Client: The target is the TipAS antibiotic-recognition domain-containing protein from Clostridium.

Target sequence: MCPLLYTNTNNKEKWGDINQETSEIFKGFAELRNSDPGSEEVQELVRRWQKYITDNFYTCTNEILSGLGLMYVEDERFKENLDKNGEGTAKLMAEAIKIYCSK

Starting nanobody: QVQLQESGGGLEQAGDSLRLSCAASGLTSSINGMGWFRQAPGKEREFVAYINWDGSKTYYTNSVKGRFTISRDNAKNTVYLQMNSLKPEDTAVYYCAREYAPGKVDDEDFYDYWGQGTQVTVSS

Consultant: All structures and outcomes here are computed predictions, untested by experiment.

Client: In the first round, do P102H and D107Y, numbered sequentially along the nanobody, weaken binding?

Consultant: Yes, predicted binding is far weaker. In the binder's CDR3 loop, Pro102 nestles among the target's Ile53, Phe57, Tyr58 and Leu68, while Asp107 hydrogen-bonds to target Asn81. The variant has no reliable modelled placement, and either mutation could be responsible.

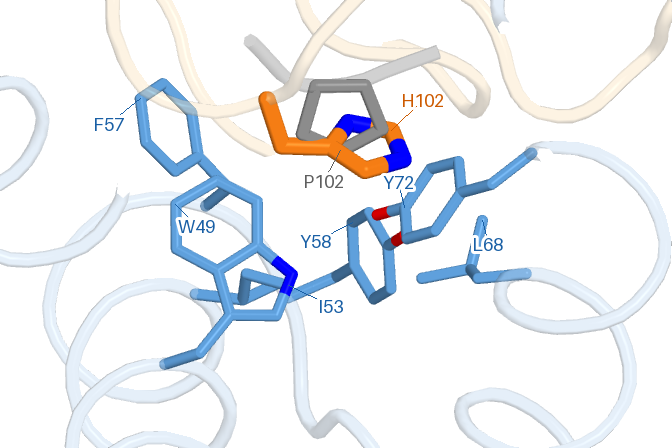
P102H near target Ile53, Phe57, Tyr58 and Leu68, with the old side chain gray, the new one orange and target residues blue. Dashes in these pictures mark polar contacts in a single prediction; only those that persist from model to model count as bonds in the text.

Client: Is pairing E99F with K104N neutral for binding?

Consultant: No, it is predicted to be detrimental. In CDR3, Glu99 rests against target Phe57, and Lys104 against target Asn19 and Phe26. With both replaced, the binder's position becomes uncertain, so the new contacts are unknown.

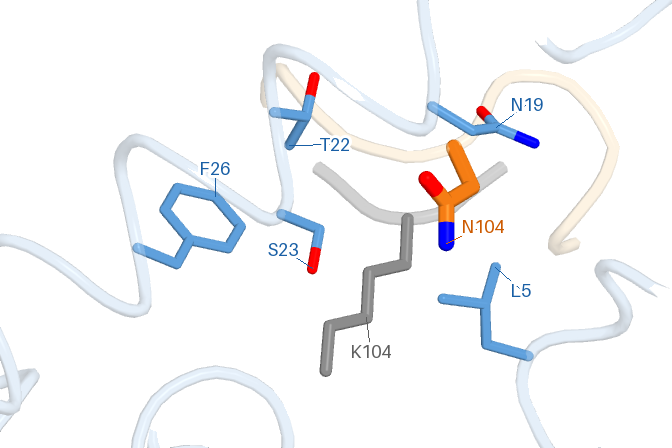
K104N with target Asn19, Thr22, Ser23 and Phe26.

Client: Claim: P102E binds better than the working design. Agree or disagree?

Consultant: Disagree; it is expected to bind far worse. No dependable arrangement emerges. Glutamate probably puts a charge into the target's hydrophobic patch, and also removes proline's restraint on the loop.

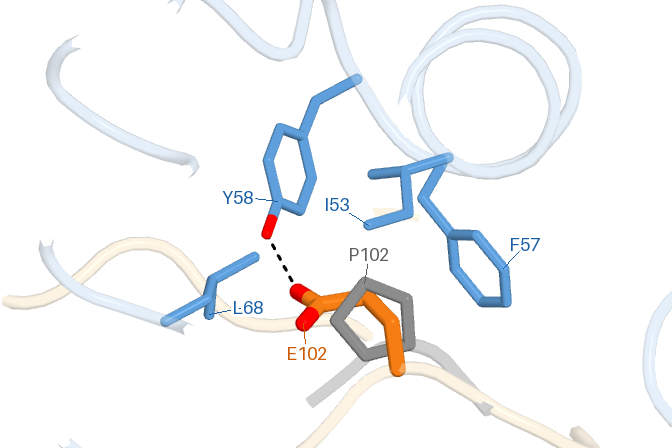
P102E with target Ile53, Phe57, Tyr58 and Leu68.

Client: Could S56G with D106Y cost the binder some grip?

Consultant: Yes, the predicted grip loosens. Ser56 in CDR2 has no consistent target contact, whereas Asp106 in CDR3 hydrogen-bonds to target Asn19. Losing that bond may matter, but glycine could also loosen CDR2, and the variant's placement is too uncertain to tell.

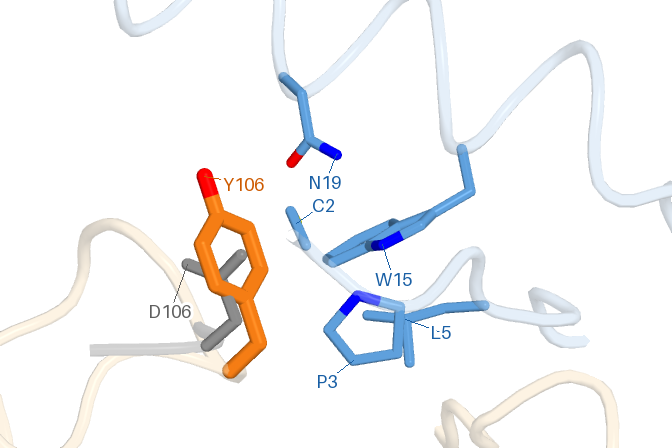
D106Y with target Leu5, Trp15 and Asn19.

Client: With K104S, would the complex be more or less stable?

Consultant: Far less stable, by prediction, with no convincing bound position. Serine is probably too short to replace lysine's long carbon chain against target Asn19 and Phe26.

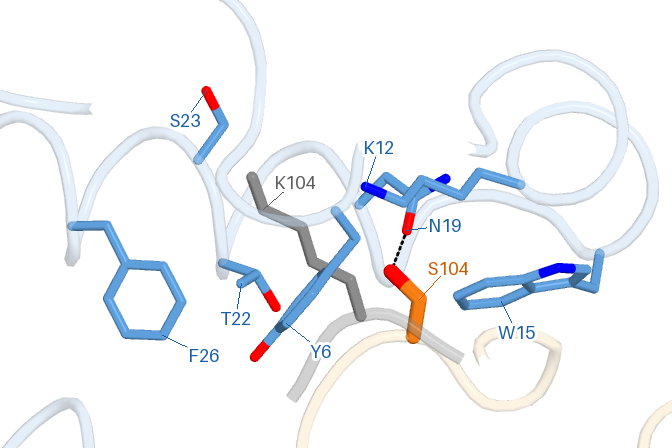
K104S with target Asn19, Thr22, Ser23 and Phe26.

Client: Does F110I make a weaker binder?

Consultant: Yes, far weaker in the predictions, which cannot settle where it sits. Phe110 in CDR3 lies against target Phe78 and Asn81. Isoleucine is also hydrophobic, so the ring's reach and flat face seem to matter.

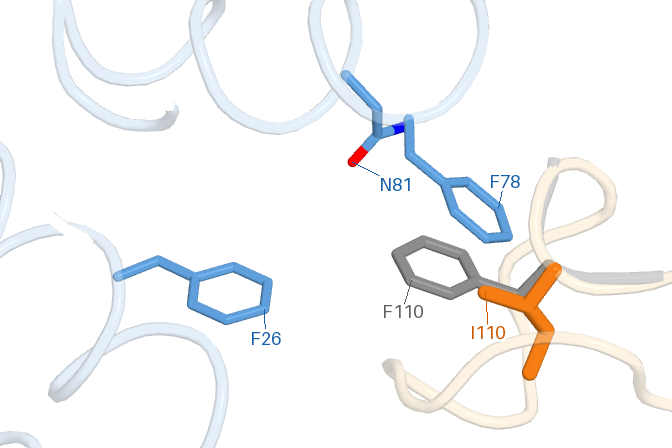
F110I, laid onto the earlier design's pose, with target Phe26, Phe78 and Asn81.

Client: Is I31L a neutral change?

Consultant: Yes, predicted binding is about the same. This CDR1 residue only grazes target Tyr58 before and after, which may explain the tolerance. The starting sequence remains the working design.

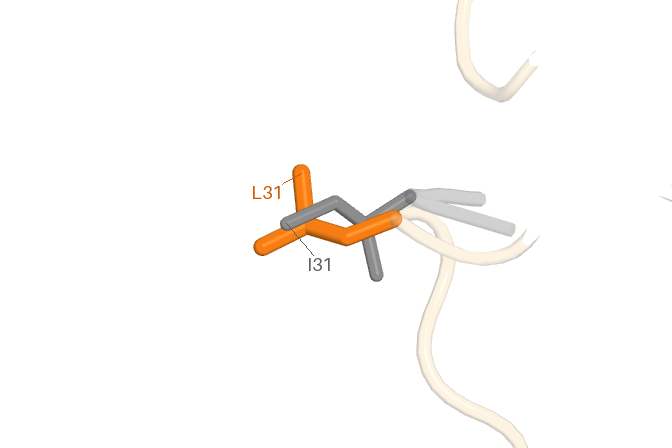
I31L, with no target residue close enough to be drawn.

Client: Claim: Y50S with D109Y improves binding. Agree?

Consultant: Disagree; computed binding is far worse. Tyr50 in CDR2 presses on target Phe57, while Asp109 in CDR3 touches target Arg77 and hydrogen-bonds to Asn81. An aromatic contact and a well-matched polar group are replaced together, and the variant finds no trustworthy fit, so the blame cannot be divided.

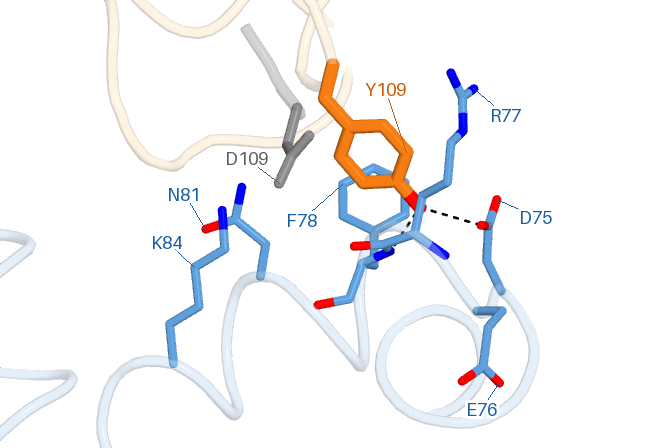
D109Y with target Arg77, Phe78 and Asn81.

Client: Could K104Y loosen the grip?

Consultant: No, the predicted grip tightens. Tyrosine keeps lysine's contacts with target Asn19 and Phe26 and adds Thr22 and Ser23. Its broad ring apparently covers this helix face better. K104Y enters the working design.

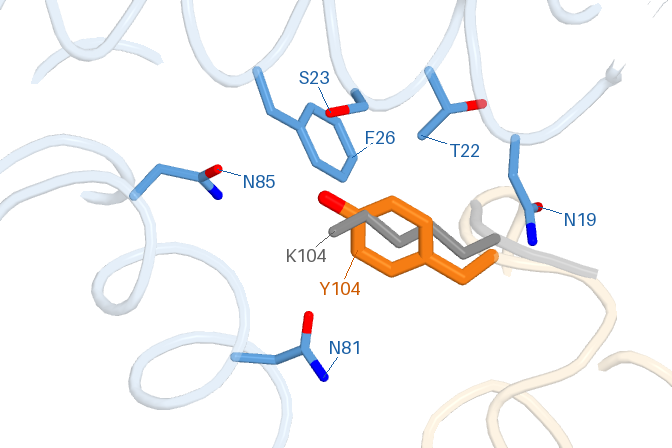
K104Y with target Asn19, Thr22, Ser23 and Phe26.

Client: Would Y59N make the complex more or less stable?

Consultant: Less stable, as modelled. Tyr59 in CDR2 has no consistent target contact in the working design, and asparagine merely brushes target Trp15 and Ile18. Binder Trp53 even gains a hydrogen bond to the backbone of target Phe57, so the contacts don't explain the decline.

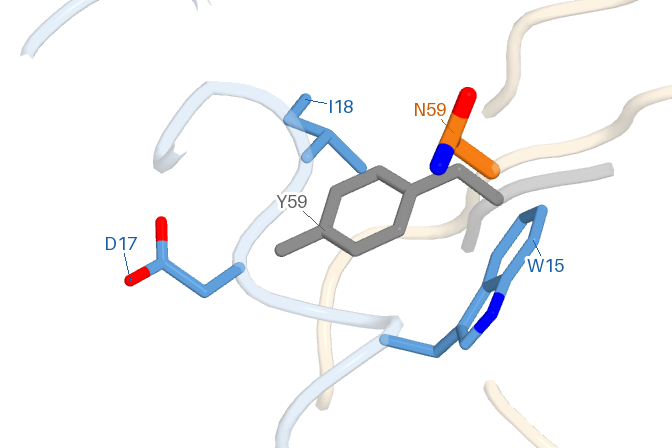
Y59N with target Trp15, Asp17 and Ile18.

Client: Do Y59E and Y104N together weaken binding?

Consultant: Yes, predicted binding falls sharply, and the placement becomes unreliable. Asparagine probably cannot cover the target surface from Asn19 to Phe26 as Tyr104 does, though the new charge at binder position 59 may contribute.

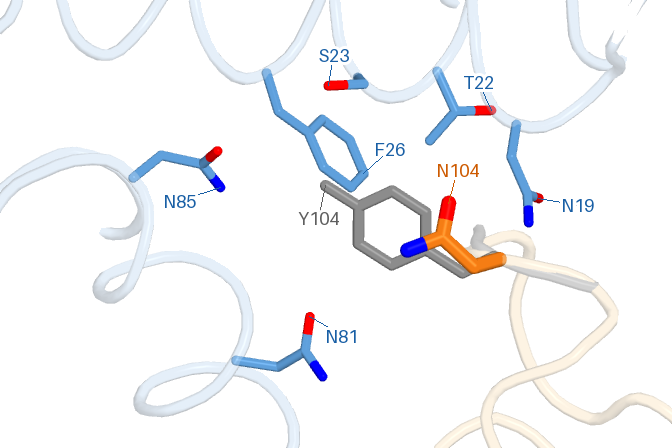
Y104N, laid onto the earlier design's pose, with target Asn19, Thr22, Ser23 and Phe26.

Client: Is P102L with Y104L neutral?

Consultant: No, it is predicted to be highly detrimental. Pro102, which now also touches target Trp49, goes along with Tyr104's ring, and no credible fit remains. Both leucines are hydrophobic, suggesting that shape or loop rigidity counts too.

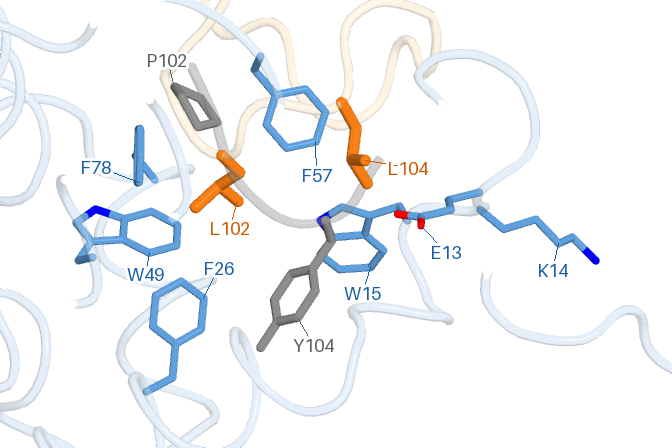
P102L and Y104L with target Phe26, Trp49, Phe57 and Phe78.

Client: Claim: Y100R beats the working design. Agree?

Consultant: Agree, it is predicted to bind far better. At this CDR3 position, arginine keeps tyrosine's contacts with target Met71 and Phe78 and adds a salt bridge to Asp75. That pairing plausibly outweighs repulsion from the target's nearby Arg77. Y100R is carried forward alongside K104Y.

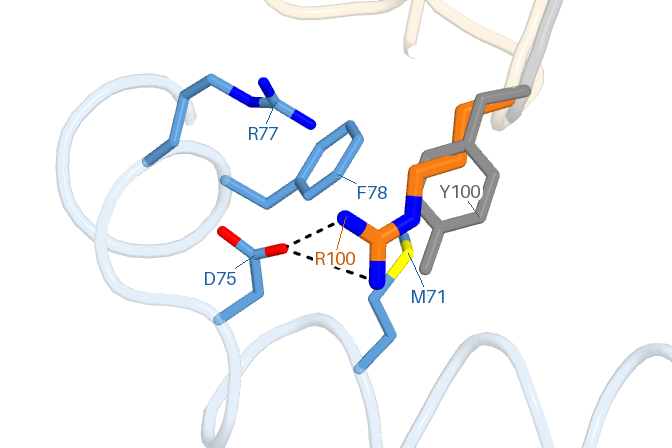
Y100R with target Met71, Asp75, Arg77 and Phe78.

Client: Could Y104L alone cost some grip?

Consultant: Yes, the modelled grip loosens. Leucine retains target Asn19 and Thr22 but loses Ser23 and Phe26, again suggesting that coverage matters. Binder Asp109 and Phe110 gain packing against target Asn81 and Phe26, respectively. However, binder Asn52 and Trp53 lose interactions with target Phe57, and Pro102 loses target Trp49.

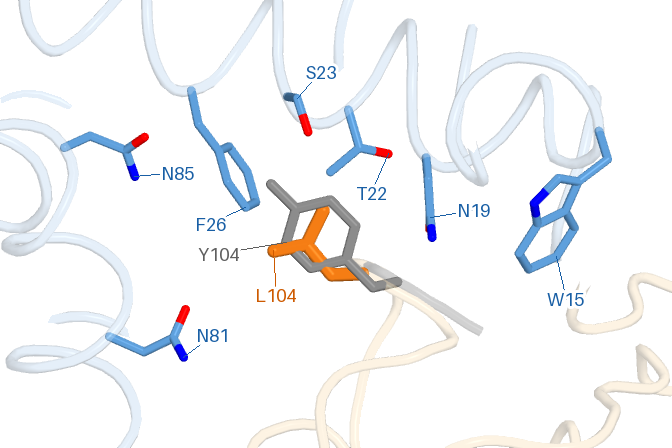
Y104L with target Asn19, Thr22, Ser23 and Phe26.

Client: Would N52A with D106T leave the complex more or less stable?

Consultant: Far less stable, the predictions say. Asn52 in CDR2 hydrogen-bonds to the backbone of target Asn56 and leans on Phe57; alanine only skims Phe57. Thr106 keeps the bond to target Asn19. Binder Tyr59 picks up a bond to Asn56, but binder Trp53 and Asp109 lose backbone bonds with the target, and Pro102 loses Trp49. Losing Asn52 looks the likelier cause, though neither mutation is isolated.

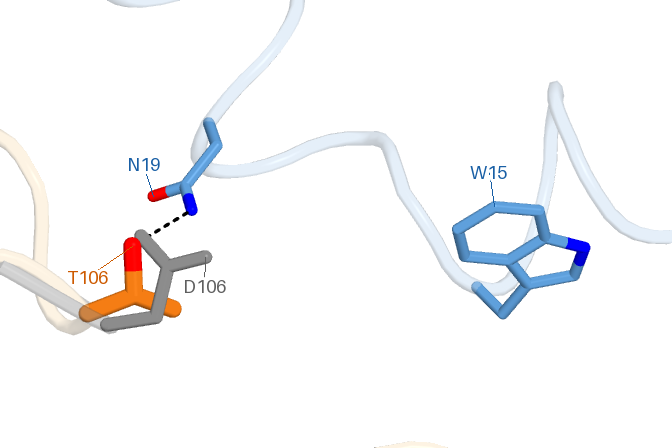
D106T with target Trp15 and Asn19.

Client: Do W53G and V105I make a weaker binder?

Consultant: No, a stronger one is predicted, and both are kept. Trp53 in CDR2 lies against target Phe57 and Tyr58 and makes a backbone hydrogen bond with Phe57. Glycine hardly reaches Phe57, but binder Asn52 now bonds to that backbone. In CDR3, Ile105 keeps valine's contacts with target Ile18 and Phe57 and its backbone bond to Asn19. Isoleucine may fill the space better, or glycine may let CDR2 resettle; neither can take sole credit.

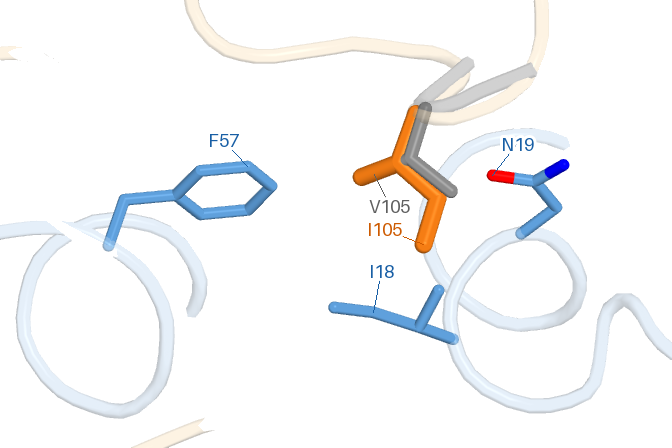
V105I with target Ile18, Asn19 and Phe57.

Client: Which design is best overall?

Consultant: The one carrying W53G, Y100R, K104Y and V105I. Its interface is confidently modelled, and it is predicted to bind far better than the start.

Final sequence: QVQLQESGGGLEQAGDSLRLSCAASGLTSSINGMGWFRQAPGKEREFVAYINGDGSKTYYTNSVKGRFTISRDNAKNTVYLQMNSLKPEDTAVYYCARERAPGYIDDEDFYDYWGQGTQVTVSS

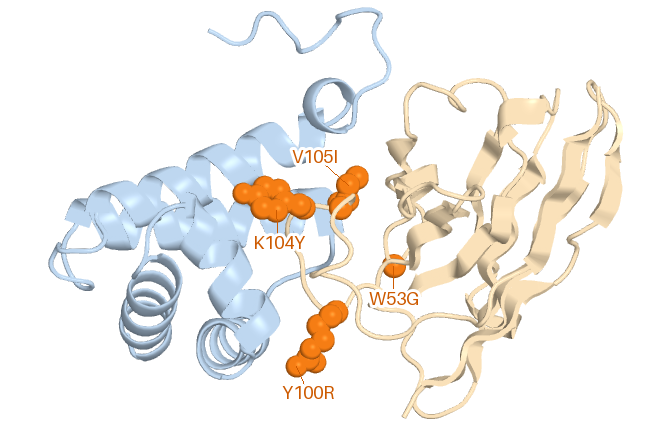
The whole final complex, with the target pale blue, the binder pale orange and side chains that differ from the start as orange spheres.

Client: What does this target want from a binder?

Consultant: The predictions favor an interface carried mainly by CDR3. They prefer compact, rigid Pro102 in the hydrophobic patch around target Phe57, a broad tyrosine at binder position 104 along the helix from Asn19 to Phe26, and aromatic Phe110 against target Phe78. Arginine suits binder position 100, against target Met71 and Phe78, although its salt bridge to Asp75 is not evident in the final model.

On less direct evidence, they favor a branched hydrophobic residue at binder position 105, Tyr50 and Asn52 against target Phe57, and small polar residues at 106, 107 and 109 to hydrogen-bond with target Asn19 and Asn81. Tyr59 is worth keeping, while Trp53 appears dispensable alongside Ile105. The predictions argue against replacing Pro102, especially with a charge, putting a shorter side chain at 104, or giving up the ring at 110.